A nanobody against thiosulfate sulfurtransferase

The target is thiosulfate sulfurtransferase from Robiginitomaculum sp.

Target sequence: MLCLQFRHDMKSRHVNVYEAQELLKTTPDMVVLDLRTADEFEMFYIVDAVNLDCESEFFERRINQLDRDVPYLIHCHSGGRSIKVLELFKEHGFKNITHMDGGLREWMHTELPLISNWSI

Starting nanobody, numbered sequentially along the chain: QVQLQESGGGLVQAGGSLRLSCAASGRTSRIELMGWFRQAPGKEREFVAAIIWSTGSTNYADSVKGRFTISRDNAKNTVYLQMNSLKPEDTAVYYCAAAADGSDYYLEVYWGQGTQVTVSS

A model of the two together, with the target as the first chain:
């Protein structure tokens, strides 16, 4: 029941950066959660992204305040931080979570739109 | 670890030009973004210009648009700032900055020691 059922329940969508951009275009209520530090976020970010540092001691409390019925696209810099917390979202009842593999690092290597405001 | 060395600063008359260079050394294969900041006496350090290393996309502070141009030489791990039509308010210490992957998890920012630019009227 545990391992095999868990893997089947892990049908949450994983997308590359181009698929993520297309998904954002076709899902207007999707919210981008940028799980990087505030300092990283202030360098550049995807338009309209909300910054929630997943290594903050307040992270779990912050995600508990989010609407479970809203579709979310989550990412970090390279995917390493965001993948580690994907299960936490599911444990908290989020049913529509999409993970952007490669993170903002891959996004930066494309011509996709990016807000750049390097203020640090 | 990335080390940055600025050069090209100096004294110049208003309306003149200077070209700053910043050479990066160390673990330079991880650089994603390089840029320039400046700090005038009694003021906060402010953004001037940046360039995304992979694409060459640039961004400028409004106060320098049309006068300053950032460029790169990826083979030399060097960024340049061409400063034209200089004004006395451009007087500052100019700092090179690089944002680089310190690990696969984070971007880290590295700073140069700064180079003085003085624009006399």

However plausible they seem, all structures and binding effects described here are computed predictions, not measurements.

The first variant, T55S/D101T/L107F, ranks far worse than the starting design. In the unedited nanobody, Asp101 of CDR3 forms a salt bridge with target Arg105 and a hydrogen bond with His77. Binder Leu107 rests against target Met43, Phe44 and His77, and binder Thr55 against target His109. Losing the charge or crowding the leucine's site could be responsible, but the variant cannot be placed reliably on the target.

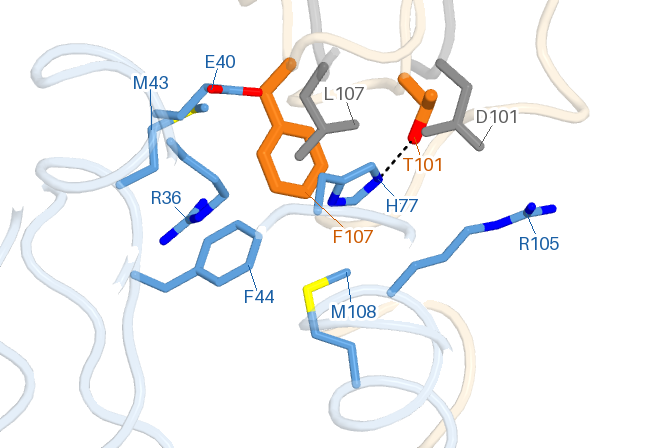
L107F and D101T near target Met43, Phe44, His77 and Arg105, with old side chains gray, new ones orange and target residues blue. Each close-up shows one of several predicted models, with close polar atoms joined by dashes; the text follows the consensus of the predictions, so the two can differ.

S54N/D101R/Y105P brings a large predicted loss. Arginine puts a positive charge where the binder had paired with target Arg105. Proline removes a ring that lay against target Gly80 and Lys84, and constrains a backbone that hydrogen-bonded to Arg81. Either change might hurt, though there is no dependable model of the complex to consult.

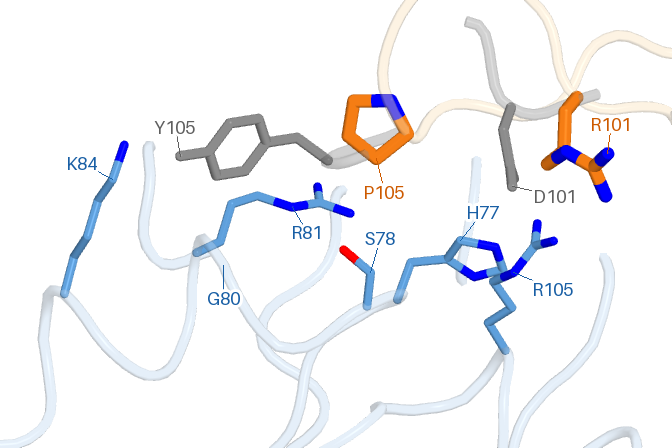
Y105P and D101R with target His77, Arg81, Lys84 and Arg105.

S54T/T55S/V109S comes out behind in the prediction. Binder Ser54 and Thr55 originally touch target His109, while binder Val109 meets target Met43 and Trp118. A small polar serine is probably a poor partner for those nonpolar side chains, but the binding geometry is uncertain and the three edits cannot be separated.

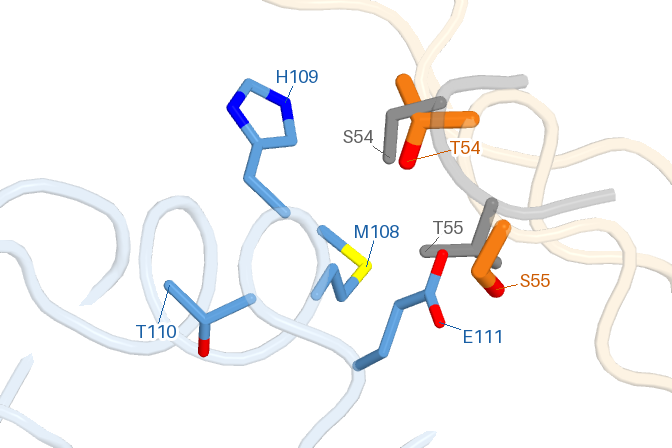
S54T and T55S beside target Met108, His109, Thr110 and Glu111.

Y105N is predicted to be harmless, with no real gain. Asparagine gives up the ring's contacts with target Gly80 and Lys84, keeps the backbone hydrogen bond to Arg81 and adds a hydrogen bond to Ser78. The aromatic ring thus appears dispensable. The edit is not kept.

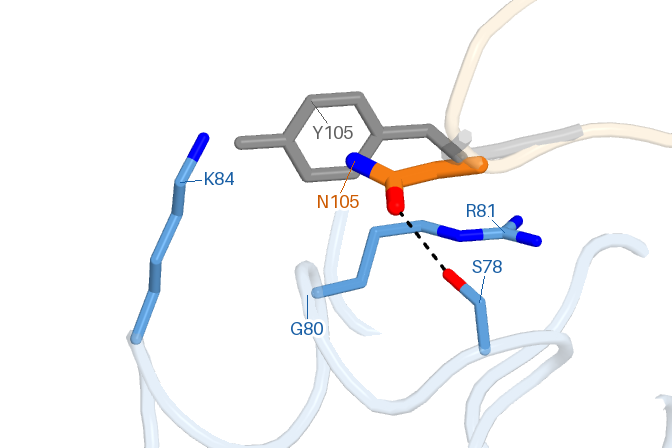
Y105N with target Ser78, Gly80, Arg81 and Lys84.

N59H/D101L ranks far worse. Binder Asn59 had hydrogen-bonded to the backbone of target Ser116, and leucine at 101 cannot reproduce the aspartate's polar bonds. No trustworthy placement emerges. Every variant so far that removes this acid fares badly, which suggests that the starting design depends on it, although other edits always accompany its removal.

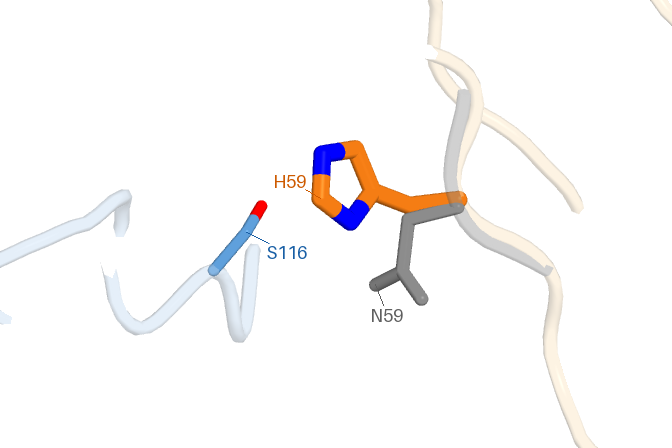
N59H near target Ser116, with the variant laid onto the earlier design's pose.

E32D/L33A/S54G gives a large predicted gain and becomes the working design. In CDR1, Glu32 had touched target Met108 and hydrogen-bonded to His109. The shorter Asp32 stays against Met108 and takes over from binder Asp101 the salt bridge to target Arg105 and the hydrogen bond to His77. The backbones of binder Ser29 and Arg30 also bond to that arginine. Binder Ala33 retains contact with target Phe44 but not Trp118, and binder Gly54 hardly reaches target His109. The smaller side chains may together let CDR1 settle around Arg105.

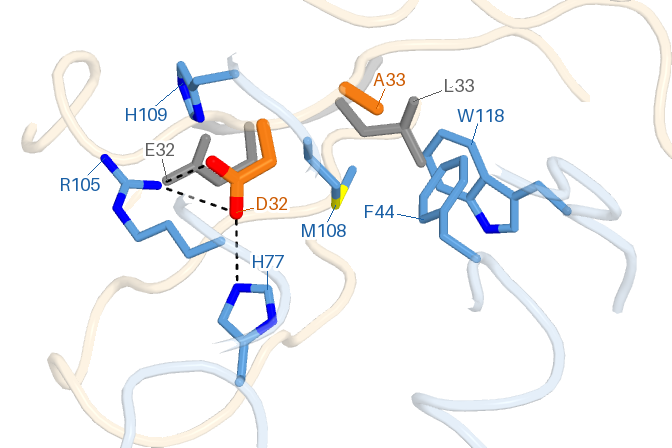
E32D and L33A among target Phe44, His77, Arg105, Met108 and Trp118.

D101E leaves the prediction essentially unchanged. Like the aspartate, glutamate lies against target His77 and hydrogen-bonds to Ser78. Elsewhere, binder Thr55 gains contact with target His109, while binder Tyr105 loses its bonds to target Glu55 and Arg81, changes that may offset each other. The working design keeps Asp101.

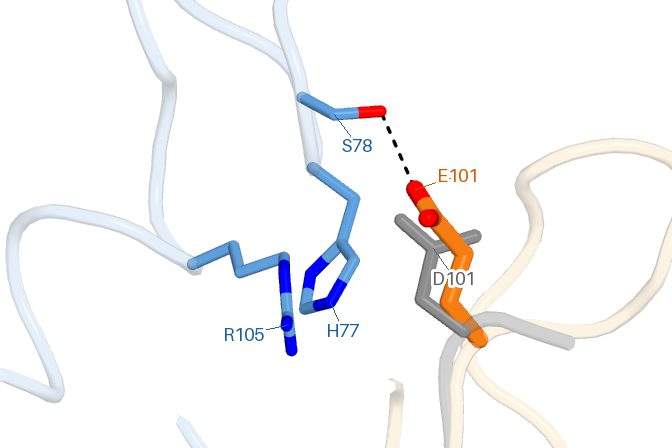
D101E with target His77, Ser78 and Arg105.

G35D/T55S/Y106R is predicted to be very harmful. Binder Arg106 turns the tyrosine's hydrogen bond with target Glu55 into a salt bridge, but loses contact with Thr37 and Glu40 and sits near the positive Arg81. Binder Ser55 keeps contact with target Glu111 but not Thr110. At position 35, a carboxylate now presses against target Trp118, which glycine only grazed. Burying a charge beside that ring is a plausible cost, though it is not tested alone.

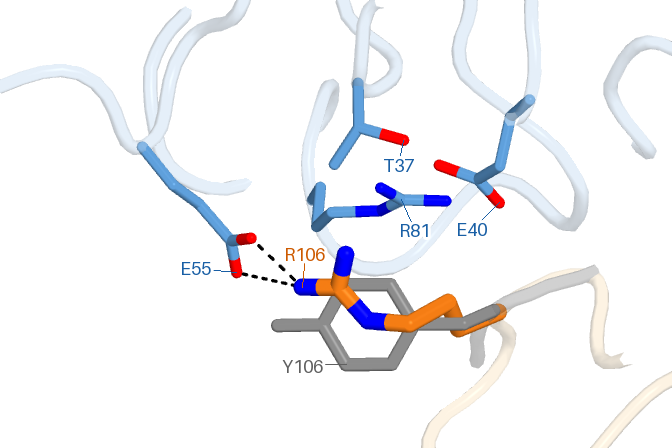
Y106R with target Thr37, Glu40, Glu55 and Arg81.

I52P/Y106K comes out ahead in the prediction, and both edits are carried forward. Binder Lys106 forms a salt bridge with target Glu55 and stays in touch with Glu40, despite the like charge of Arg81 nearby. Binder Pro52 keeps the isoleucine's contact with target Leu114 but gives up Phe44 and Met108. Its neighbors gain: binder Trp53 meets target His109, the Ile31 backbone bonds to the same histidine, and Gly54 makes a backbone-to-backbone hydrogen bond with target Met108. Proline may favor a better-fitting shape of CDR2, but the credit belongs to the pair.

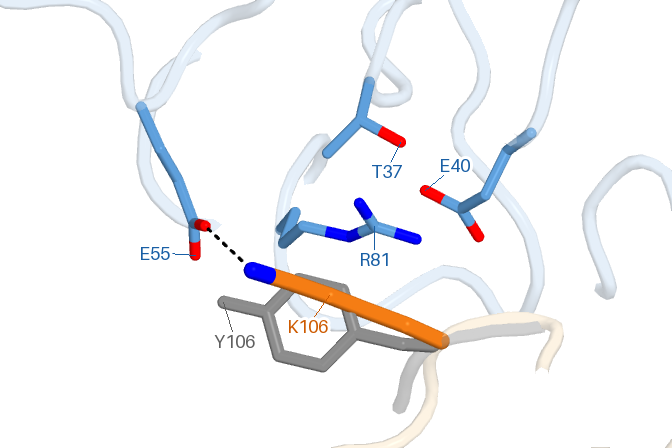
Y106K with target Thr37, Glu40, Glu55 and Arg81.

A large predicted loss follows from D32Q/G54Y. The binder's neutral Gln32 still reaches target Met108 and His109, but lacks the salt bridge to Arg105 and the hydrogen bond to His77. Binder Tyr54 leans on target His109, and the glycine's backbone bond to Met108 is gone. The backbone bonds from binder residues 29 to 31 also disappear, suggesting that this network relies on the acid, the glycine or both.

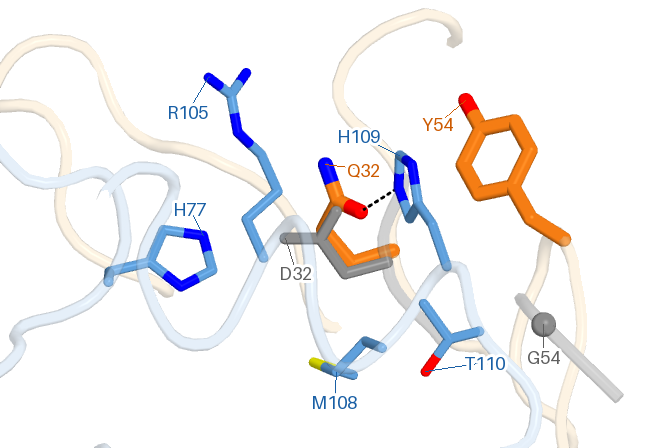
D32Q and G54Y with target His77, Arg105, Met108 and His109.

S29Q/L107T ranks worse than the working design. Binder Gln29 preserves the backbone bond to target Arg105. Binder Thr107 still meets target Glu40 and Met43, but replaces the leucine's packing against His77 with a hydrogen bond, and binder Asp101 loses its bond to target Ser78. The new polar contact may not make up for the lost nonpolar surface.

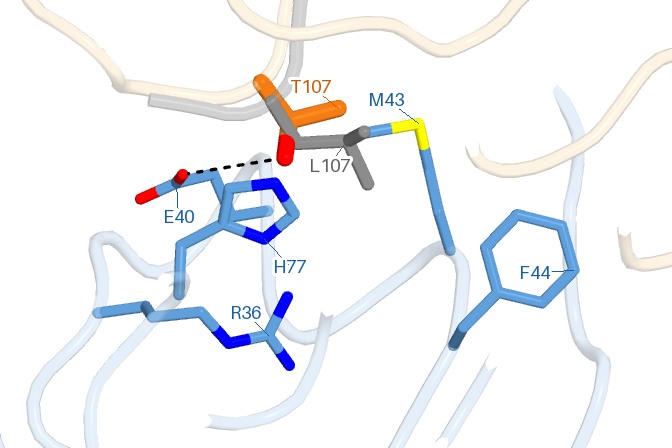
L107T with target Glu40, Met43, Phe44 and His77.

Y105W comes out about level and is not adopted. In this working design the tyrosine only skims target His77, Ser78 and Arg81, and tryptophan does little more. Binder Asp101 regains its salt bridge with target Arg105 as CDR1 loses some contact with that residue. As with asparagine earlier, the side chain at binder position 105 seems to matter little.

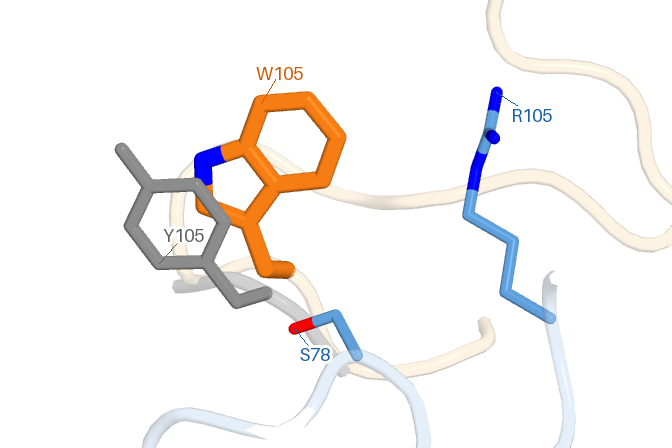
Y105W near target Ser78 and Arg105.

G56F/L107G falls far behind in the prediction. Glycine removes the side chain that filled the space beside target Glu40, Met43 and His77, while phenylalanine adds bulk where the binder just brushed target Thr110, Glu111 and Leu112. A cavity or a clash could follow, but the modelled complex is too uncertain to say.

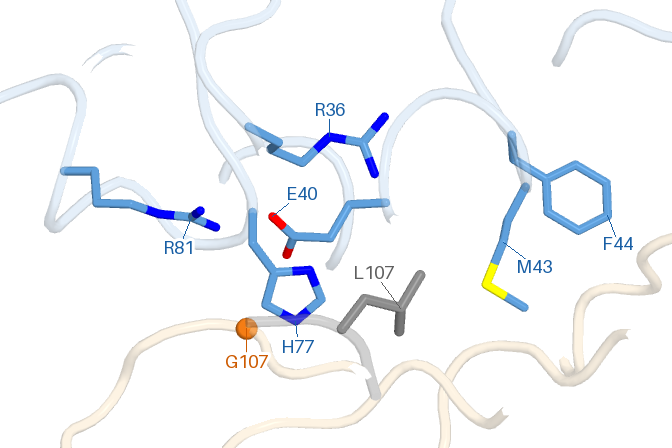
L107G with target Glu40, Met43, Phe44 and His77.

A33R/T55Y/L107F is predicted to be strongly harmful. The larger side chains all find partners: binder Arg33 meets target Phe44 and Trp118, binder Tyr55 meets target His109 and Thr110, and binder Phe107 trades target Met43 for Phe44 and Met108. However, the nanobody shifts on the target, and its residues 29 to 31 lose their backbone bonds. The combined bulk probably pushes CDR1 out of place.

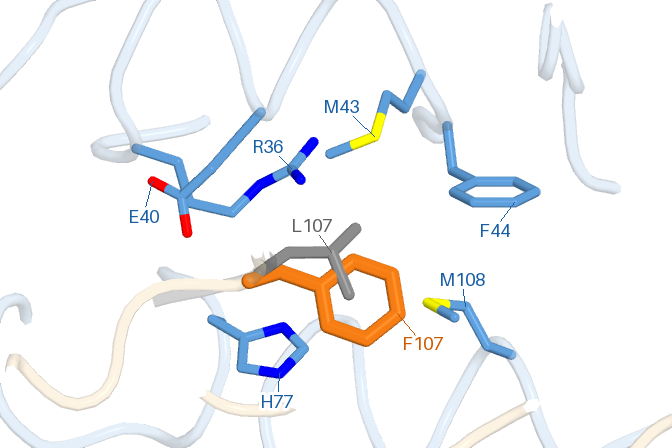
L107F with target Glu40, Met43, Phe44, His77 and Met108.

A99Y alone produces a large predicted loss. Binder Ala99 sits against target Trp118. Tyrosine keeps that contact, adds Met43, Phe44 and Met108, and hydrogen-bonds to the Glu40 backbone. Meanwhile, binder Asp101 loses its bond to target Ser78, and binder Lys106 loses its packing with target Glu40 and Arg81. The ring appears to win its contacts at the expense of the rest of CDR3.

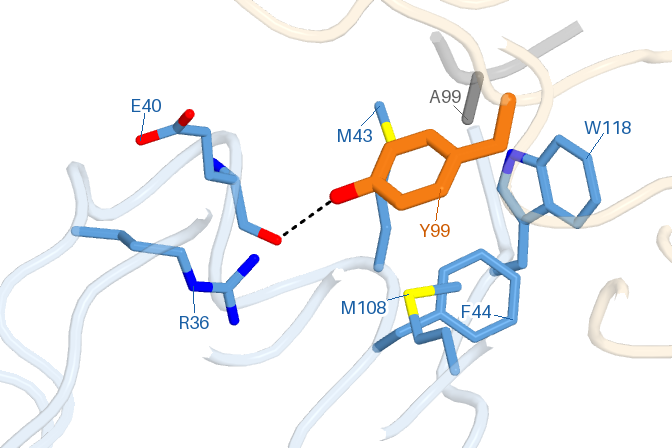
A99Y among target Glu40, Met43, Phe44, Met108 and Trp118.

D101E, now made in the design carrying Pro52 and Lys106, is predicted to be helpful and is kept. Both acids touch target His77 and hydrogen-bond to Ser78, so the contacts do not explain the gain. The same edit was neutral earlier, which suggests that its value depends on the surrounding sequence.

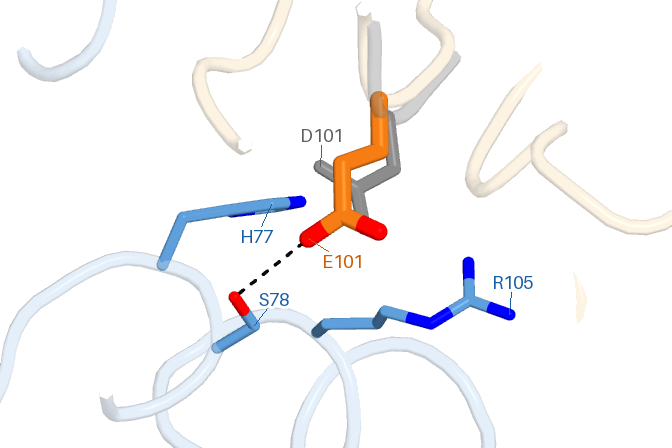
D101E beside target His77, Ser78 and Arg105.

The best design overall carries E32D/L33A/I52P/S54G/D101E/Y106K. It ranks far better than the start, and its interface is predicted with confidence.

Final sequence: QVQLQESGGGLVQAGGSLRLSCAASGRTSRIDAMGWFRQAPGKEREFVAAIPWGTGSTNYADSVKGRFTISRDNAKNTVYLQMNSLKPEDTAVYYCAAAAEGSDYKLEVYWGQGTQVTVSS

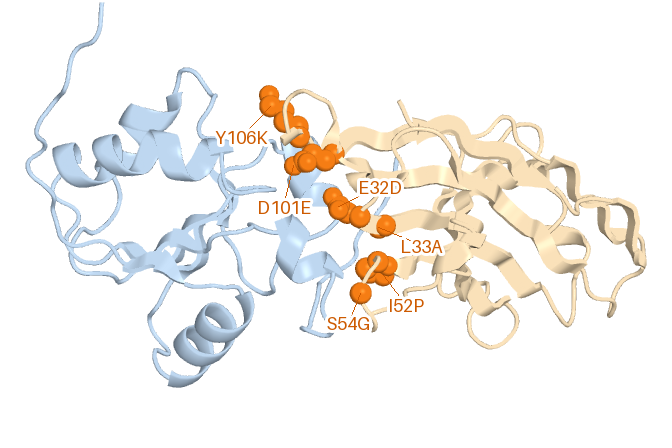
The whole final complex, with the target pale blue, the binder pale orange and the side chains that differ from the start as orange spheres.

The predictions favor a binder with a short acid at position 32, engaging target Arg105, His77 and His109, while the CDR1 backbone also bonds to that arginine. They favor compact residues nearby, namely Ala33, Pro52 and Gly54, although each arrived with other edits. In CDR3 they favor glutamate at 101 beside target His77 and Ser78, lysine at 106 facing target Glu55, and leucine at 107 against target Met43 and His77. Binder position 105 tolerates both asparagine and tryptophan.

The favored designs also preserve a nonpolar surface, with binder Phe37, Phe47, Ala50, Ala97, Ala99 and Val109 around target Trp118, and binder Phe37 and Trp111 against target Ile120. The clearest thing to avoid is a bulky ring at binder position 99. Variants with several edits also argue, less directly, against charged or polar side chains beside target Trp118, removal of the binder's acid at 32 or 101, and replacement of its Leu107 with either a smaller or an aromatic residue.